The binder, a nanobody, covers a short strand, an adjoining helix and nearby loops on an AlpA family phage regulatory protein from Pseudidiomarina. All structures here are computed, and every change in binding is predicted rather than measured.

Target sequence: MNANQLKESVTIRRVNVPRYIGVSPTTLWDLEQTDPSFPRRIKLGKRGVAYLVSELNAWLEAKKEG

Starting nanobody: EVQLVESGGGTVQPGGSLRLSCEVSGTILIIVVNGWDRQAPGKQRELVATINSKGSINYADSVKGRFAISRDKDKNTVYLEMNNLKPEDTAVYYCDVLYRSTGSRDVGRSWGQGTQVTVSS

The predicted pose of the binder on its target:
């Protein structure tokens, strides 16, 4: 792992988020609509939709405590 | 480039067991999630099981209690033990991985060619 990777934000495309957080694609859609604490999407280019991995991790940690 | 090689598929009778293996190789910095999907003829590809880097496991409802996912980090190998197999488990099973490569700021995904599992009497 090089220093640039440690300093840069890591993104994950929306299509891969269900597998990352352990939910179905339908559940991801529900979370995006109904959970105000769920991270906001990031646009990548004209049509790309992604999330910051750091924000997904923070949300997952918060869920473990509550 | 990441390569995944599945093995362990085959034909078994209902109630039988199989153990699938998947070896991951290539230029990988970190494996984030290992998983298994499956696709039966004429159906959509579906998630079967995942295990993340912290050891947290998720299963599809249809396989809970019958399938077990595990990982050998020393060999970069993931396993799927399938017990009490049913005809509806017949499918091509794909090993997949979410990973980060050196120099990438994105989490990528790759999967293998698949291995056939057939459950028939």
């Amino acid at each position: 792992m090089n220093a640039n990777q440690l300093k840069e934000s890591v993104t994950i495309r929306r299509v891969n988020v269900p597998r990352y957080i352990g939910v179905s694609p339908t559940t991801l859609w529900d979370l995006e609509q109904t959970d105000p604490s769920f991270p906001r999407r990031i646009k990548l280019g004209k049509r790309g939709v992604a999330y910051l991995v750091s924000e997904l991790n923070a949300w997952l940690e918060a869920k473990k405590e509550g | 480039e990441v390569q995944l090689v599945e093995s362990g598929g085959g034909t078994v009778q209902p109630g039988g067991s199989l153990r699938l293996s998947c070896e991951v190789s290539g230029t990988i910095l970190i494996i984030v999630v290992n998983g298994w999907d499956r696709q039966a003829p004429g159906k959509q590809r579906e998630l079967v099981a995942t295990i993340n880097s912290k050891g947290s496991i998720n299963y599809a409802d249809s396989v809970k209690g019958r399938f077990a996912i595990s990982r050998d980090k020393d060999k970069n190998t993931v396993y799927l033990e399938m017990n009490n197999l049913k005809p509806e488990d017949t499918a091509v099973y794909y090993c997949d991985v979410l990973y980060r490569s050196t120099g990438s700021r994105d989490v990528g995904r790759s999967w293998g060619q698949g291995t056939q599992v057939t459950v028939s009497s």

Numbering is sequential along each chain, not by an antibody scheme. Substitutions are always in the binder, and each variant is built on and compared with the running best, initially the starting nanobody.

## S104G/V107I

In CDR3, S104 has no steady contact, while V107 rests against the target's I12 and makes a backbone hydrogen bond with its T11. How would you characterise the predicted binding outcome of S104G/V107I?

Prediction: Improved binding, and both substitutions carry forward. I107 keeps those contacts and also reaches the target's V10 and V53, while G104 grazes V10. The binder's R105 gains a hydrogen bond to T11 as D106 loses one. Isoleucine probably fills the hydrophobic patch better, though neither substitution is tested alone.

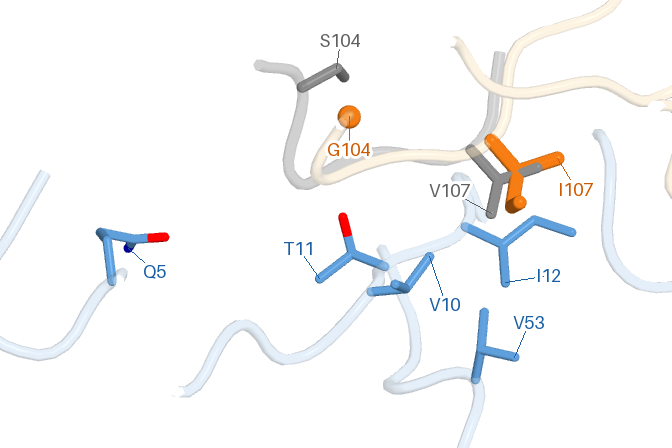
S104G/V107I near the target's V10, T11, I12 and V53, with old side chains gray, new ones orange and target residues blue. In every panel, a dashed line is a polar contact in that particular model; the text counts only contacts that most of the models share.

## D106E

D106 in CDR3 now only brushes the target's V10 and T11. In the model, does the D106E variant still hold onto the target as well as before?

Prediction: Yes, and even better, so it becomes the running best. E106 forms a salt bridge with the target's R13, probably because glutamate carries the same charge one carbon farther out.

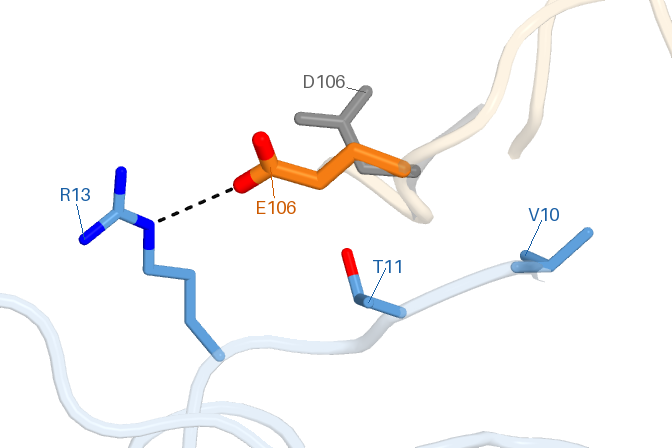
D106E with the target's V10, T11 and R13.

## L98F

L98 in CDR3 lies against N16, R19 and Y20 on the target's helix. What is your best estimate of whether L98F strengthens, weakens or preserves binding?

Prediction: Weakens it greatly, by this estimate. The variant cannot be placed reliably on the target. A rigid aromatic ring may be too bulky for the space leucine occupies.

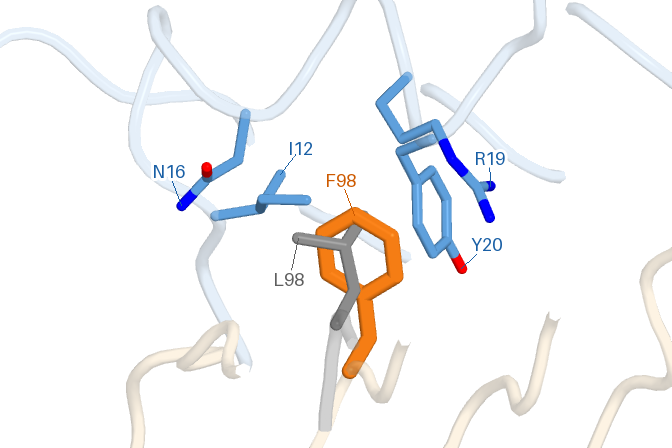
L98F with the target's I12, N16, R19 and Y20.

## D96A

D96 in CDR3 forms a salt bridge with the target's R19. Is D96A expected to be affinity-enhancing or affinity-reducing?

Prediction: Expected to be sharply reducing, with no dependable model of the complex. Alanine cannot pair with arginine, so the lost salt bridge is the likely cause.

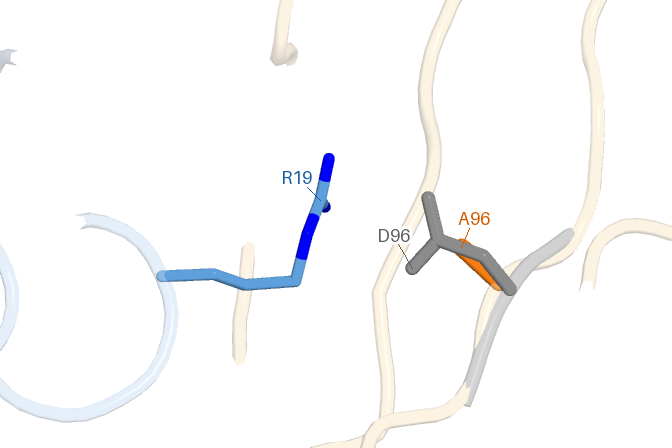
D96A overlaid on the earlier design's pose, beside the target's R19.

## R100N

R100 in CDR3 leans on the target's V10. Would you predict that R100N hurts or helps binding?

Prediction: Neither, and the running best keeps R100. The shorter asparagine only skims V10 yet fares about the same, suggesting that neither this contact nor arginine's charge contributes much.

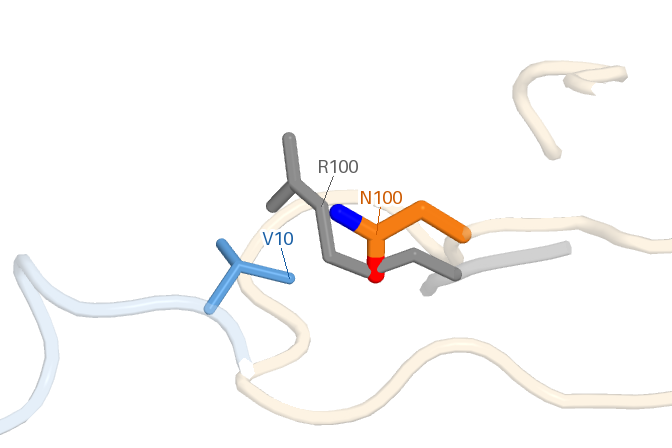
R100N beside the target's V10.

## D96Q

D96Q puts glutamine in place of the CDR3 aspartate paired with the target's R19. Is that bad news for predicted binding?

Prediction: Yes, binding suffers badly, and no trustworthy arrangement emerges. Glutamine can form hydrogen bonds but is longer and uncharged, so polarity alone seems insufficient.

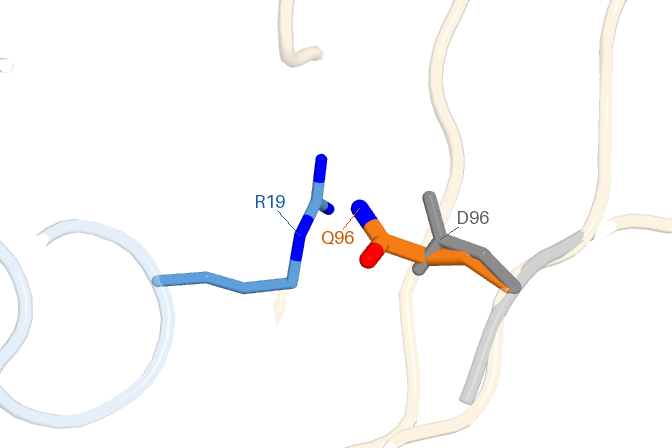
D96Q overlaid on the earlier design's pose, beside the target's R19.

## D96N

Asparagine is close in size and shape to D96, the partner of the target's R19. How would you characterise the predicted outcome of D96N?

Prediction: Severely impaired binding, again without a reliable placement. Since even this near match fares like alanine and glutamine, negative charge is probably what the position needs.

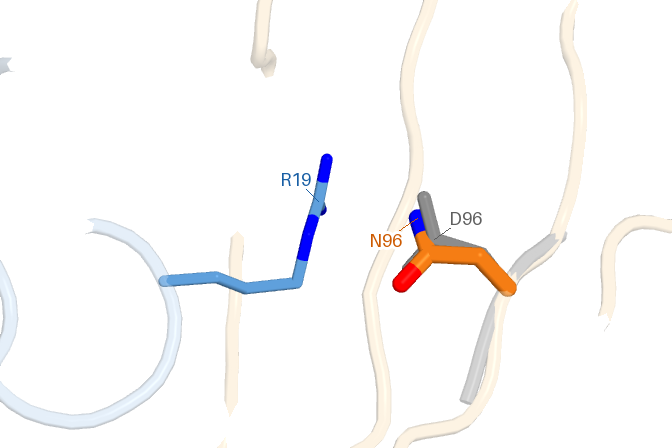
D96N overlaid on the earlier design's pose, beside the target's R19.

## R105G

R105 in CDR3 touches the target's K7 and makes backbone hydrogen bonds with its T11. Is the R105G variant expected to hold on as well as before?

Prediction: No, it holds on less well. G105 pairs its backbone with the target's S9 and T11, and the binder's E106 settles closer against R13, but the K7 contact and some bonding to T11 disappear. Glycine's flexibility may also make the loop costlier to order.

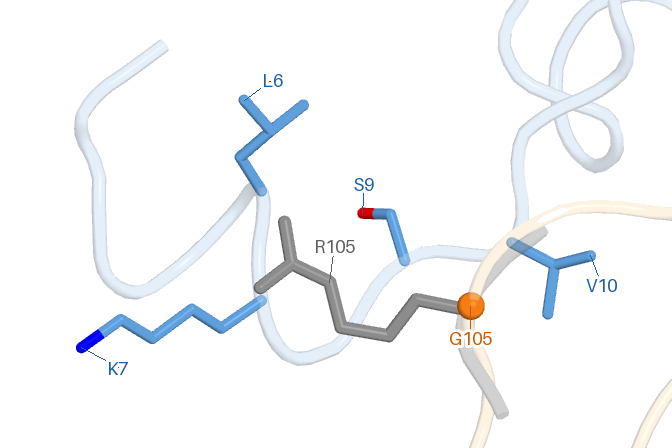
R105G near the target's L6, K7, S9 and V10.

## E106Y/R109D

In CDR3, E106 pairs with the target's R13, while R109 touches the target's N16 and sits near its similarly charged R19. By your estimate, does E106Y/R109D strengthen, weaken or preserve binding?

Prediction: Weakens it, by this estimate. D109 stays against N16 and hydrogen-bonds to it, and the binder's L47 and T50 meet R19. However, Y106 gives up the salt bridge and merely brushes the target's V10 and T11, while R105 loses the target's K7 and I107 its V53. These losses may outweigh the gains, but the substitutions' effects cannot be separated.

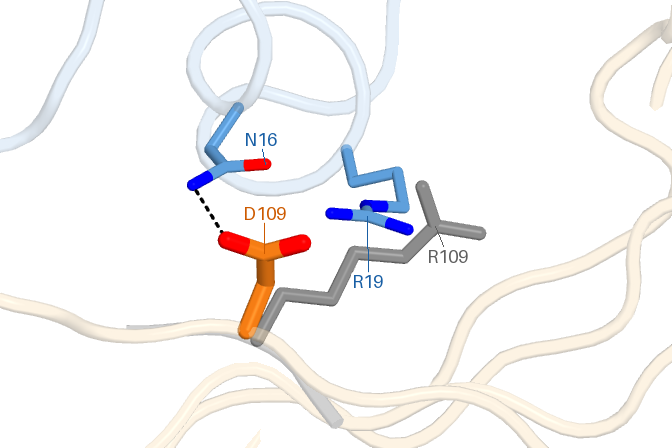
R109D with the target's N16 and R19.

## N58D/L98I

N58 in CDR2 rests on the target's G22, and L98 on its N16, R19 and Y20. Is N58D/L98I expected to enhance or reduce affinity?

Prediction: Expected to reduce it greatly, leaving the binder's placement uncertain. Isoleucine branches nearer the backbone than leucine and may fit the helix poorly, but the new charge at position 58 could also be responsible.

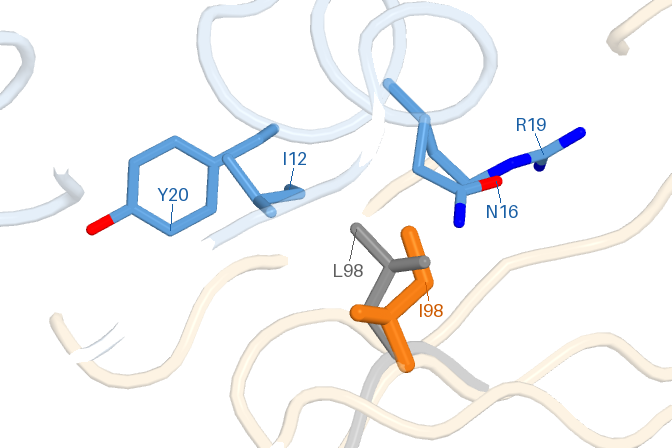
L98I overlaid on the earlier design's pose, with the target's I12, N16, R19 and Y20.

## R109W

R109 touches the target's N16 and holds a positive charge near its R19. Say whether R109W is predicted to hurt or help binding.

Prediction: Hurts. W109 lies against R19 instead of N16, and the binder's I107 loses the target's V53. The bulky ring may shift the loop, costing more than removing the repulsion gains.

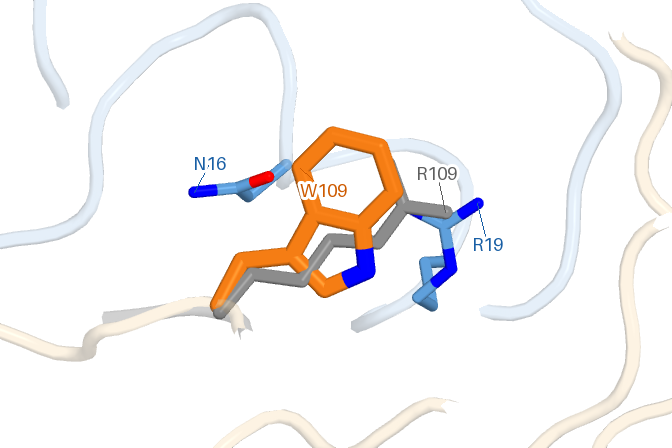
R109W with the target's N16 and R19.

## V33S

V33 in CDR1 sits against the target's Y20. Is V33S bad news for modelled binding?

Prediction: Yes, binding suffers heavily. S33 leaves Y20 and makes only glancing contact with the target's R19. Small, polar serine probably cannot replace valine's hydrophobic surface beside the ring.

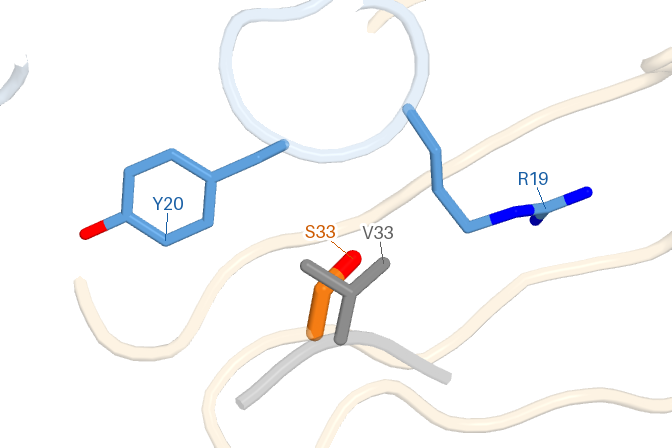
V33S with the target's R19 and Y20.

## V32Y

V32 in CDR1 also contacts the target's Y20. How would you characterise the predicted binding outcome of V32Y?

Prediction: Improved binding, making this the running best. Y32 meets the same partner, so the contacts alone do not explain the gain. Its broad ring may cover Y20 more fully.

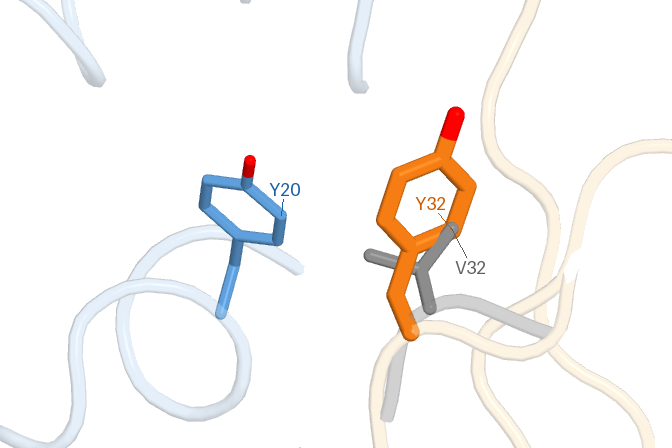
V32Y beside the target's Y20.

## K54W/L98F

K54 in CDR2 now lies near the target's K64, a like charge, and L98 still meets its N16, R19 and Y20. Does the modelled K54W/L98F variant hold on as well as before?

Prediction: No, it holds on far less well, and no credible complex results. L98F alone already caused a large drop, so this says little about K54W beyond its not rescuing the variant.

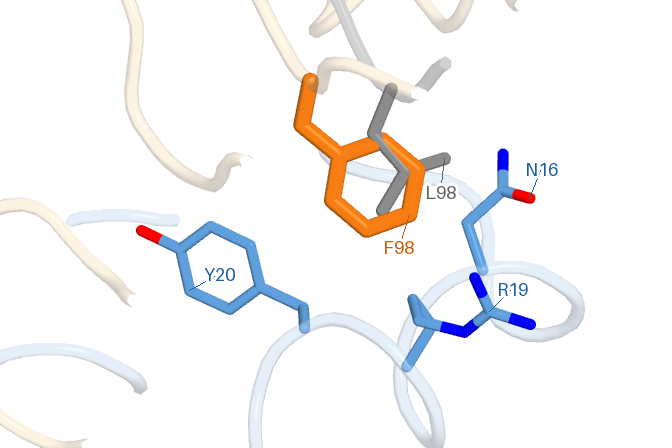
L98F with the target's N16, R19 and Y20.

## Y32P/R109K

Y32 rests against the target's Y20, and R109 remains near its R19. Would you estimate that Y32P/R109K strengthens, weakens or preserves binding?

Prediction: Weakens it greatly, by this estimate, with the binding geometry unresolved. Proline removes the aromatic ring and constrains the CDR1 backbone, whereas lysine keeps the charge. Y32P is thus the likelier cause, though it is not tested alone.

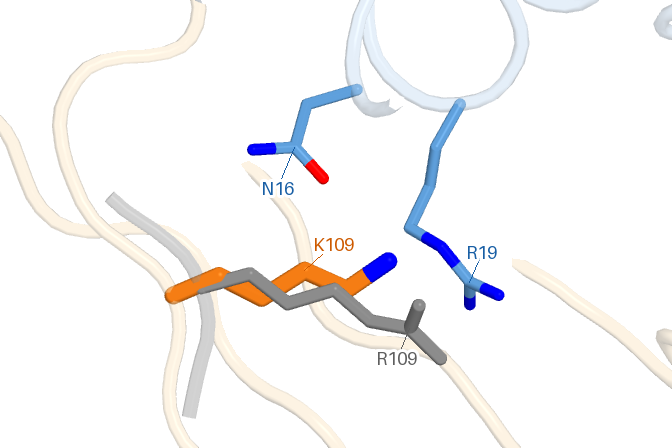
R109K overlaid on the earlier design's pose, with the target's N16 and R19.

## G35E

G35 in CDR1 lightly touches the target's R19. Is G35E expected to be affinity-enhancing or affinity-reducing?

Prediction: Expected to be strongly reducing, and the variant finds no convincing position on the target. Although glutamate complements arginine, it may lack room here or crowd the binder's D37 and D96, which already pair with R19.

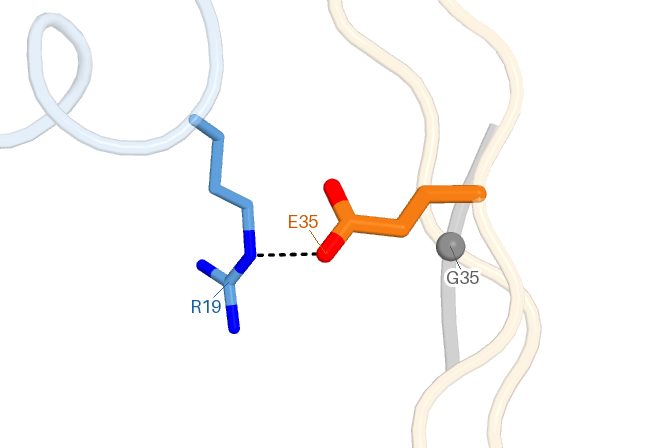
G35E beside the target's R19.

## What the predictions favor

The best design overall carries V32Y/S104G/D106E/V107I. Its predicted binding is far better than the starting nanobody's, and its modelled interface is moderately confident.

Final nanobody: EVQLVESGGGTVQPGGSLRLSCEVSGTILIIYVNGWDRQAPGKQRELVATINSKGSINYADSVKGRFAISRDKDKNTVYLEMNNLKPEDTAVYYCDVLYRSTGGREIGRSWGQGTQVTVSS

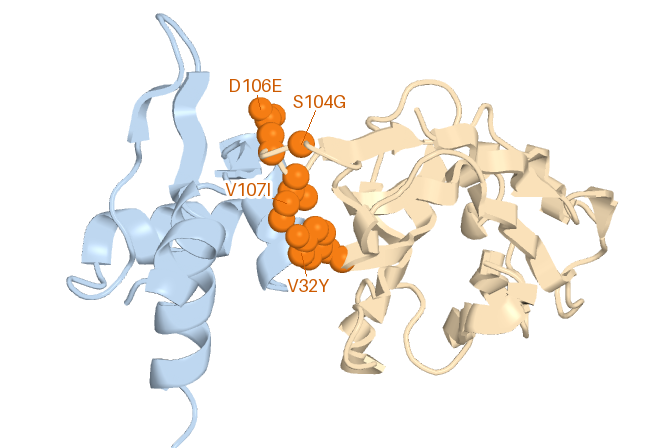
The whole final complex, with the target pale blue, the binder pale orange and side chains that differ from the start as orange spheres.

On the target's helix, the predictions favor aspartate at binder position 96, pairing with R19 alongside the untested framework residue D37. They favor leucine at 98 against N16, R19 and Y20, with tyrosine at 32 and hydrophobic valine at 33 near Y20.

Along the target's strand, they favor backbone bonding from binder positions 105 and 107 to T11, and a glutamate at 106 long enough to reach R13. Isoleucine at 107, introduced together with G104, covers the target's I12, Y20 and V53 in the final model. Position 100 accepts either arginine or asparagine.

The predictions argue against neutralising D96, placing phenylalanine at 98, serine at 33 or glycine at 105, and crowding position 35 with glutamate. Like charges remain near the binder's K54 and R109, but no variant that removes them improves predicted binding, so relieving repulsion seems worthwhile only if the surrounding contacts survive.